# Swapping binder residues against a dinitrogenase iron-molybdenum cofactor biosynthesis protein

The target is the dinitrogenase iron-molybdenum cofactor biosynthesis domain-containing protein from a Deltaproteobacteria bacterium.

Target sequence: MGLSPRVSLWHALCSLQGVKVAIPLYRGRVAPRLAFAKEALIATVRGGKVLEKEQIDLSSLSPLEIPRALAEQGVTVLIGGGIEPLLGRMLRAHNIEVIWGIIGEVDDVLSLYLSNGLRVGMGPCPKGRRRWRRPP

Starting binder design: GMEEKVKLVKKLIKKLSKEDQKKKAKALKEVAEALEEPKEGEDVRDAFNRVAERDEDYKKENDEIGDVFLLALLFGFSKDDLMDIAEEFQ

This is the structural model for those sequences.
């Protein structure tokens, strides 16, 4: 890390940037349906690492307000369970990539995302292993 | 009122293809069968989360189900309202 004052400031500014990933939550797991979620985790990730986590309250929003609210937070990726088609279209209209059909504990899901191992429809293996089943 | 909302939704579904009308009718029946009343101290969203959690695999496999749940939540449709709509489209 060869650091001049200008290089260090530049790296500090770049470290404030990252991809913001939203994960709607229900009881510590990916919410089963986006429309019903009362909270979401927003994780700022860069270079395969979580820089920041923030939990936001969705309970005061109409479900129709959720896509815009996430876009206003700077979210560009949503990882969810069931995503209502209308909400999915609204998310994509806000340039939010949607990874849907996901089941699991939020930390497990985020780890898989960071390792590029997350696929649409993934959930925990029925035998309790962390192998993920594919959708039918 | 509620009759007007039901009638509006029926009109909108009639504009879909016959294939899509059948998909919507199936989804309406499935959601109607799954709906539960909020328990004391719950709001409607809590009740919907409880239902959706039990049916995770099912809900994720049928896009139409999600839109019908969303419609029911937004318009306040009862089980009977959903069945009324579904019966129009067999």
């Amino acid at each position: 890390m060869g650091l001049s004052p200008r290089v260090s400031l530049w790296h500090a500014l770049c470290s404030l940037q990252g991809v913001k990933v939203a994960i709607p939550l229900y009881r510590g797991r990916v919410a089963p349906r986006l429309a019903f979620a009362k909270e979401a985790l927003i994780a700022t990730v860069r270079g395969g690492k979580v820089l920041e986590k923030e939990q936001i309250d969705l309970s005061s929003l109409s479900p129709l307000e959720i896509p815009r609210a996430l876009a206003e937070q700077g979210v560009t990726v949503l990882i969810g369970g069931g995503i209502e088609p209308l909400l999915g279209r609204m998310l994509r209209a806000h340039n939010i990539e949607v990874i849907w059909g996901i089941i699991g504990e939020v930390d497990d899901v985020l780890s898989l995302y960071l390792s590029n191992g997350l696929r649409v429809g993934m959930g925990p293996c029925p035998k309790g292993r962390r192998r993920w089943r594919r959708p039918p | 009122g509620m009759e007007e909302k039901v009638k509006l939704v029926k009109k909108l579904i009639k504009k879909l293809s016959k294939e899509d009308q059948k998909k919507k009718a199936k989804a309406l029946k499935e959601v109607a069968e799954a709906l539960e009343e909020p328990k004391e101290g719950e709001d409607v969203r809590d009740a919907f989360n409880r239902v959706a959690e039990r049916d995770e695999d099912y809900k994720k496999e049928n896009d139409e189900i999600g839109d019908v749940f969303l419609l029911a939540l937004l318009f306040g449709f009862s089980k009977d309202d959903l069945m009324d709509i579904a019966e129009e489209f067999q």

Every complex described here is a computer model, and every binding outcome is computed from such models, not measured.

1. The working design is the starting sequence. N49 sits on the binder's helix 3. What happens with N49L, which trades a polar side chain for a greasy one of similar size?
Prediction: a gain in binding. N49 touches the target's Y26, and its side chain hydrogen-bonds to the backbone of F36. L49 gives up that bond but lies against Y26, P32 and F36, while the binder's E53 gains a salt bridge with the target's R29. A nonpolar side chain probably suits this largely nonpolar patch better. L49 joins the working design.

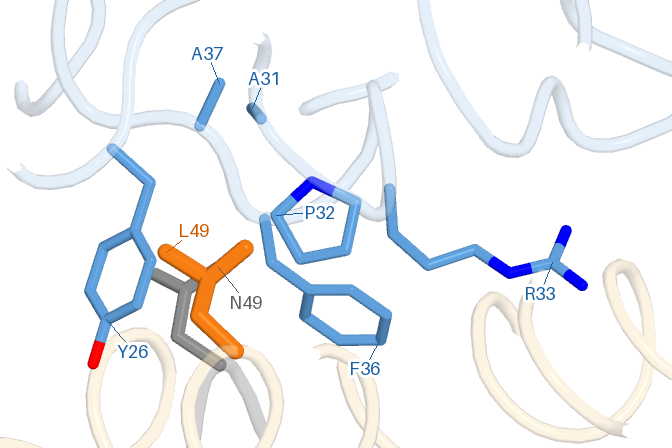
Close-up of N49L, with the old side chain in gray, the new one in orange and target residues including Y26, P32 and F36 in blue. Only one of the repeated predictions is pictured each time, with dashes for its possible hydrogen bonds; the discussion ignores those that don't recur across predictions.

2. D46 is also on helix 3, one turn before position 49. Does D46L, another swap from polar to greasy, help or hurt?
Prediction: a large loss. D46 rests against the target's K38 and forms a salt bridge with it. With L46, the model no longer places this part of the interface with confidence. Leucine has no charge to offer a lysine, which likely explains much of the drop. The working design keeps D46.

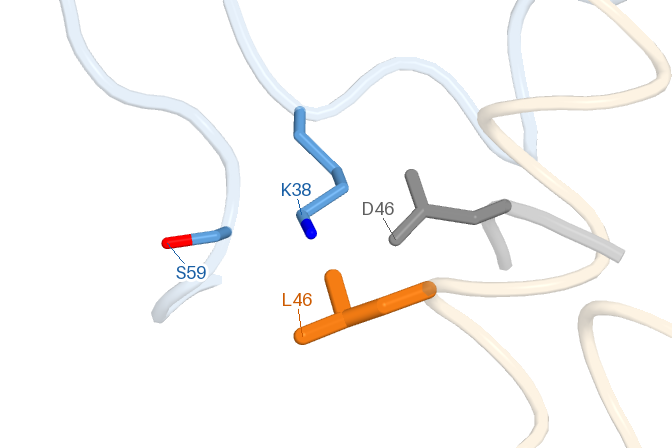
Close-up of D46L, laid onto the earlier design's pose, with the target's K38 and S59.

3. R45, the neighbor of D46 on helix 3, is long and positively charged. How does the small, neutral serine of R45S fare?
Prediction: this variant is expected to be a far weaker binder. R45 reaches along the target's F36 and K38, and its side chain hydrogen-bonds to the backbone of A37 and L61. S45 has no reliably modeled contacts. Serine is probably too short to replace an arginine that spans so much surface. R45 stays.

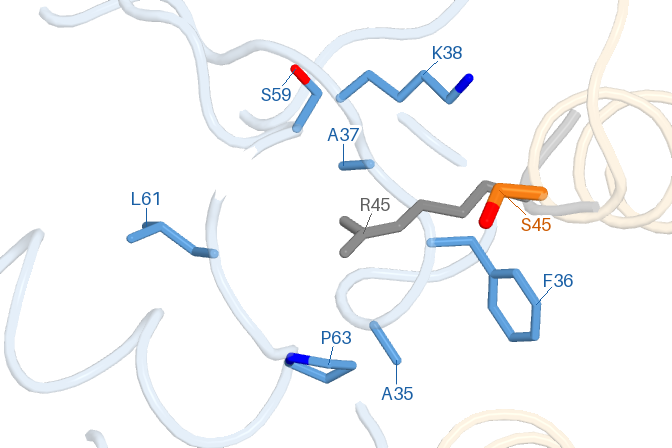
Close-up of R45S, with target residues including F36, A37, K38 and L61.

4. E53 lies farther along helix 3. Is the aromatic ring of E53Y a fair trade for a negative charge?
Prediction: E53Y is severely damaging. E53 contacts the target's Y26 and holds a salt bridge with R29. Y53 still meets Y26 and adds P32, but the salt bridge is gone. Nearby, the binder's A52 loses P32 and K59 loses I103. The missing charge pair is a likely cause, though the neighbors' losses may contribute. E53 remains.

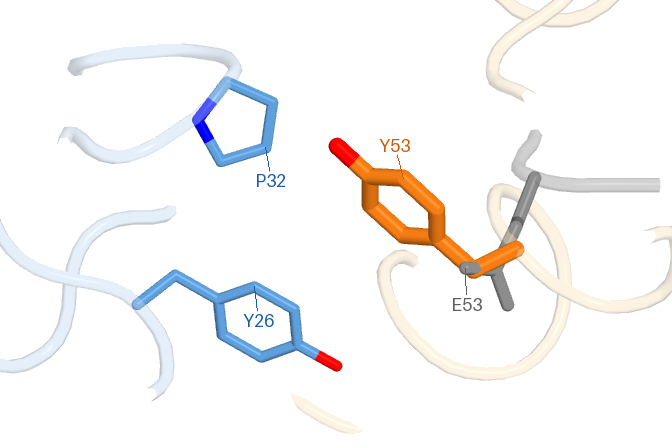
Close-up of E53Y, with the old binder laid onto the new pose and the target's Y26 and P32.

5. D67 is near the start of helix 4. What does D67G do by removing the side chain altogether?
Prediction: the variant binds worse, a plain loss. D67 sits against the target's P85, and its side chain hydrogen-bonds to the backbone of L86. G67 has only a faint contact with E84. Glycine has no side chain to make that hydrogen bond, which fits the loss. The working design holds on to D67.

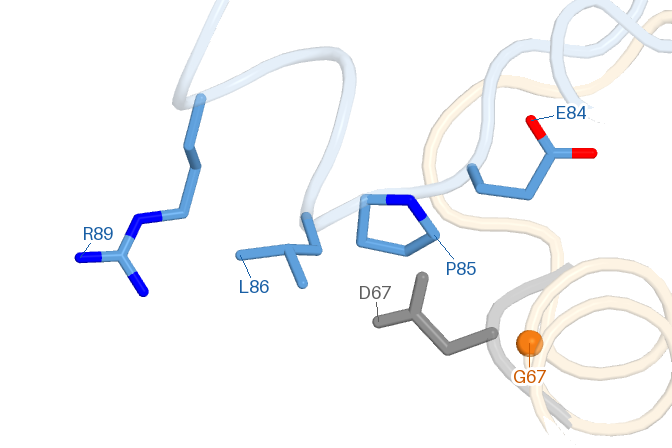
Close-up of D67G, with the target's E84, P85, L86 and R89.

6. D57 is in the loop after helix 3. Can D57L, a change from charged to greasy, make a difference there?
Prediction: D57L is advantageous, a plain gain. D57 has no steady contact with the target. At L57, the residue's backbone, not its new side chain, hydrogen-bonds to R33. Around it, the binder's E53 gains P32 and Y58 gains G81, while K59 loses I103. These contacts don't show what the leucine side chain itself contributes. L57 is carried forward alongside L49.

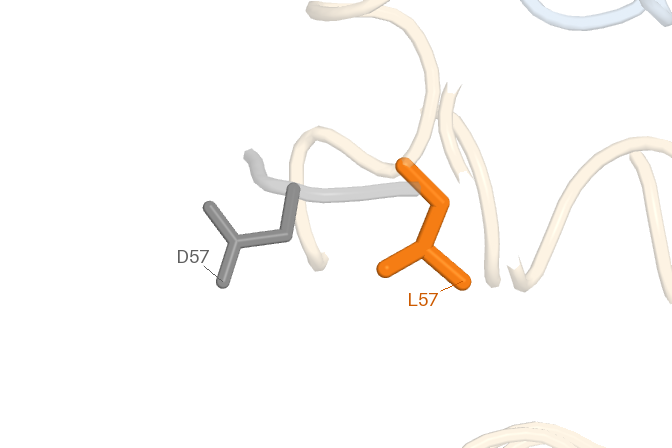
Close-up of D57L, with the old binder laid onto the new pose and no target residue near enough to be drawn.

7. K59 is two residues on, in the same loop. Would the aromatic side chain of K59Y do better than a flexible, charged one?
Prediction: K59Y is expected to be a weaker binder. K59 only grazes the target's W100. Y59 turns instead to P135, next to the last residue of the target chain. That is a new contact without a predicted benefit, and the contacts alone don't say why. K59 is kept.

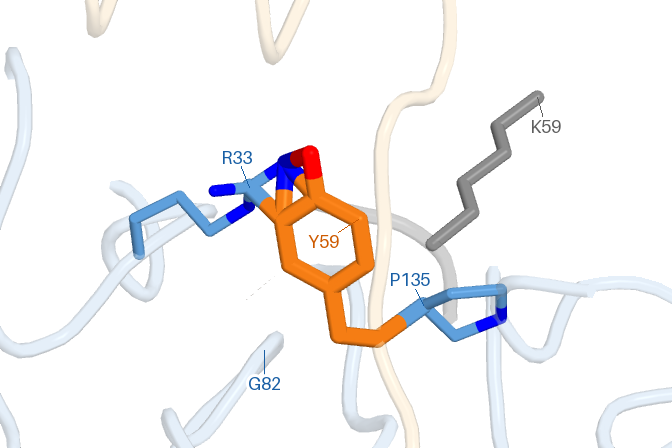
Close-up of K59Y, with the old binder laid onto the new pose and the target's R33, G82 and P135.

8. R50 follows L49 on helix 3. What if R50L extends the greasy stretch by one residue?
Prediction: a loss, plain but not large. Both R50 and L50 make only slight contact with the target's Y26. Elsewhere, the binder's L70 loses its contact with L86. The swap removes a positive charge, but no partner for that charge appears in the model, so the cause stays open. R50 stays in place.

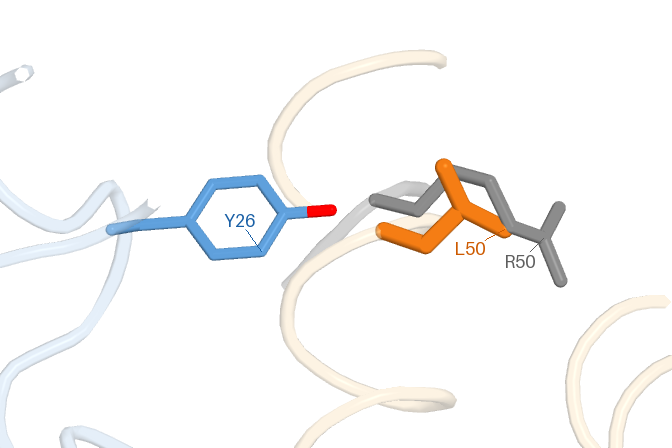
Close-up of R50L, with the target's Y26.

9. G66 sits at the beginning of helix 4, just before D67. Is there a place for the charged side chain of G66D?
Prediction: G66D binds much more weakly. G66 lightly touches the target's R33 and E84. With D66, the contacts here can't be modeled confidently. A second negative charge close to E84 may be unwelcome, and glycine avoids that. The working design retains G66.

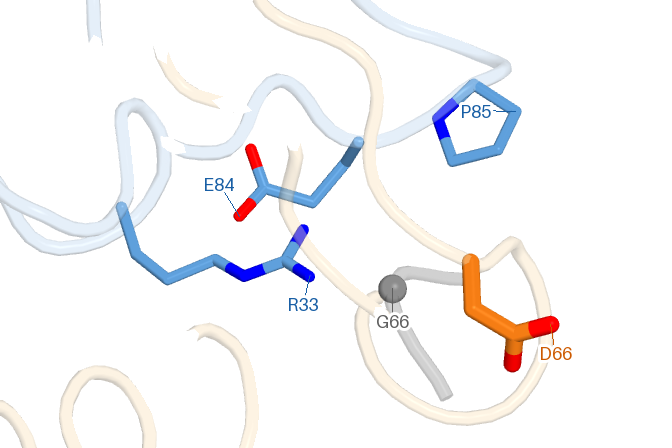
Close-up of G66D, laid onto the earlier design's pose, with the target's R33, E84 and P85.

10. D43 is in the loop leading into helix 3. How much depends on its charge, which D43T removes?
Prediction: a great deal, as this variant is expected to be a far weaker binder. D43 contacts the target's K38 and forms a salt bridge with it. T43 has no dependable contacts in the model. Threonine is polar but uncharged, so it can't pair with the lysine in the same way. D43 is retained.

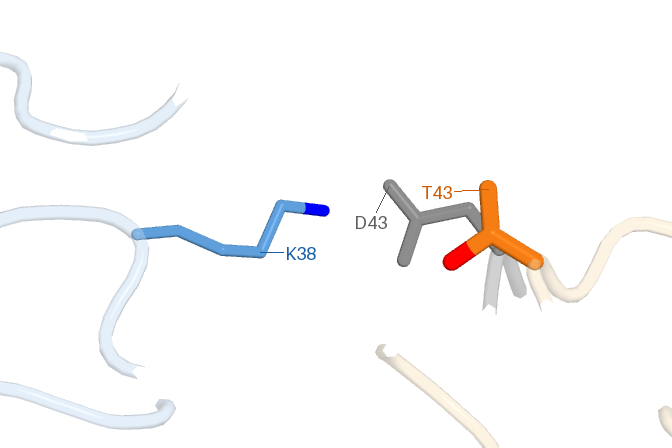
Close-up of D43T, with the target's K38.

11. E61 lies in the loop between helices 3 and 4. What follows from E61S, which is both smaller and neutral?
Prediction: a large loss. Yet the listed contact is the same before and after: E61 and S61 both lie against the target's W100. The shorter side chain may cover the large ring less well, but the contacts don't account for so big a drop. E61 stays.

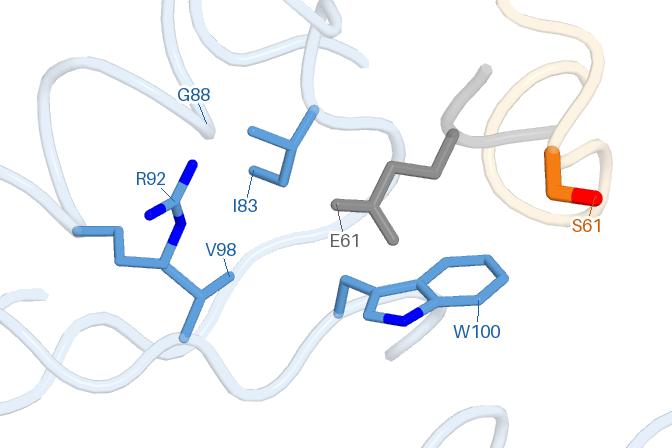
Close-up of E61S, with target residues including R92, V98 and W100.

12. Y58 is in the loop beside L57. Can Y58Q, polar but without a ring, stand in for it?
Prediction: Y58Q binds worse. Q58 meets the same target residues as Y58, namely P32, G81 and I103, and the binder's K59 even gains I103. What disappears is the aromatic ring, whose broad face probably suits proline and isoleucine better than glutamine does. Y58 is kept.

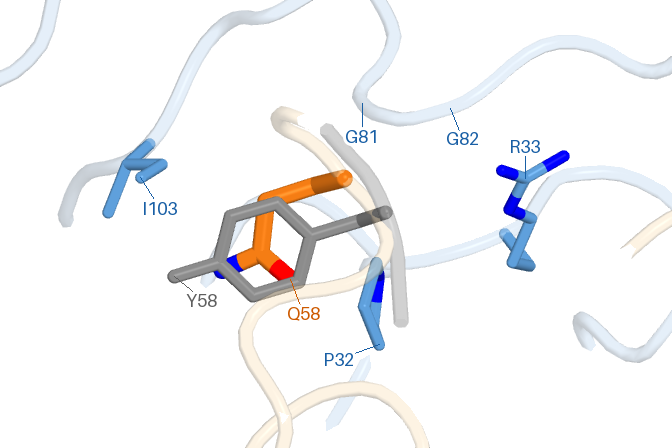
Close-up of Y58Q, with target residues including P32, G81 and I103.

13. L70 is on helix 4. Does L70I, equally greasy and equal in size but branched differently, change anything?
Prediction: the swap is strongly damaging. L70 nestles against the target's P63, E84 and L86. I70 keeps E84 but exchanges the other two for A35 and L87. Since greasiness and size barely change, side-chain shape is the likely issue. The working design stays with L70.

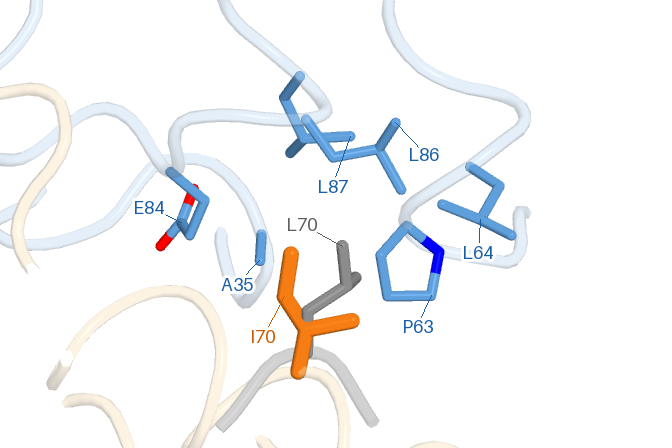
Close-up of L70I, with target residues including A35, P63, E84, L86 and L87.

14. At the same position, L70F brings a larger aromatic side chain. Does the extra bulk pay?
Prediction: no, L70F is a much weaker binder. F70 keeps P63, E84 and L86 and adds the target's A35, L64 and L87, while the binder's E53 loses P32. More contacts don't bring tighter predicted binding here. The larger ring may fit poorly in a space that suits leucine. L70 remains.

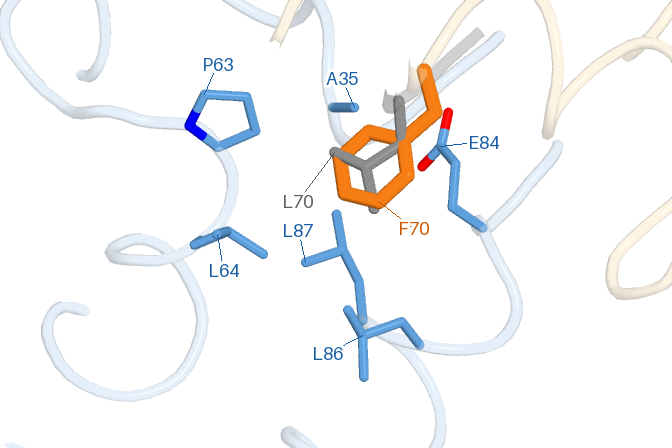
Close-up of L70F, with target residues including A35, P63, L64, E84, L86 and L87.

15. Back on helix 3, R50A trims the arginine to a single methyl group. What does that do?
Prediction: a plain loss, as with R50L. A50 still only skims the target's Y26, and the binder's L70 again loses L86. Both replacements remove the positive charge, so that charge may matter, but the contacts don't show how. R50 is retained.

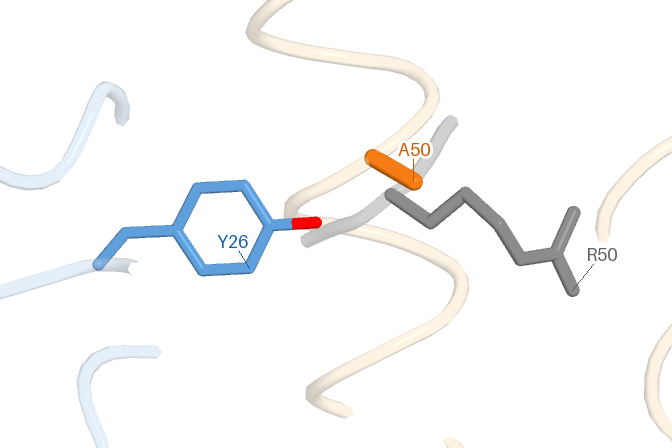
Close-up of R50A, with the target's Y26.

16. Y58F keeps the ring of Y58 and removes only its hydroxyl group. Is the hydroxyl needed?
Prediction: apparently not, because binding is about the same. The contacts do shift: F58 loses P32, G81 and I103, and its backbone hydrogen-bonds to the target's R33 in place of L57's. The binder's E53 also loses P32. The ring seems to matter more than the hydroxyl. With no gain, the working design keeps Y58.

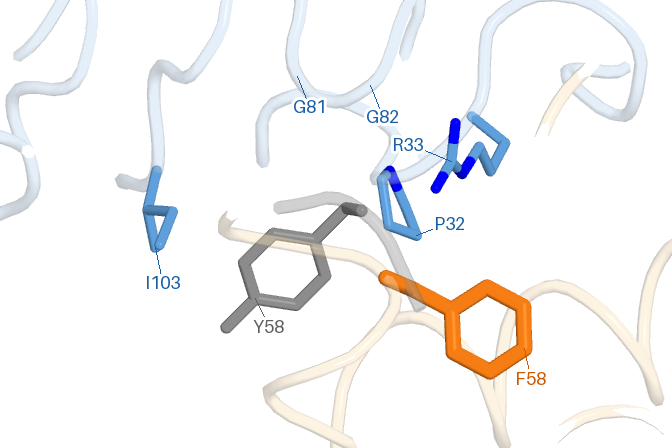
Close-up of Y58F, with target residues including P32, R33, G81 and I103.

The best design is therefore the start plus N49L and D57L, and it is predicted to bind far better than the start.

Final design: GMEEKVKLVKKLIKKLSKEDQKKKAKALKEVAEALEEPKEGEDVRDAFLRVAERDELYKKENDEIGDVFLLALLFGFSKDDLMDIAEEFQ

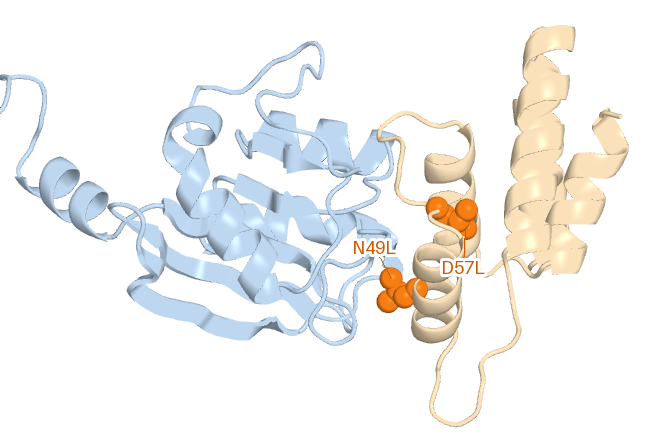
The whole final complex, with the target in pale blue, the binder in pale orange and the side chains that differ from the start as orange spheres.

## What this target wants from a binder

The predictions favor acids at 43 and 46 to pair with the target's K38, and a long arginine at 45 to reach the backbone around it. At 49, a greasy side chain suits Y26, P32 and F36. At 53, glutamate is favored over tyrosine, probably for its charge pair with R29. Position 58 favors an aromatic ring, with or without a hydroxyl. Position 67 wants a side chain that can hydrogen-bond to the backbone of L86, and position 70 wants leucine specifically.

Glycine at 66, arginine at 50, lysine at 59 and glutamate at 61 are best left alone, though the reasons are less clear. L57 helps for reasons the contacts only partly show. F48, F69, L73 and L74 also supply greasy contacts, but no swap tests them.

Avoid removing charges that face K38 or R29, adding a side chain at 66, or judging a swap by its number of contacts alone.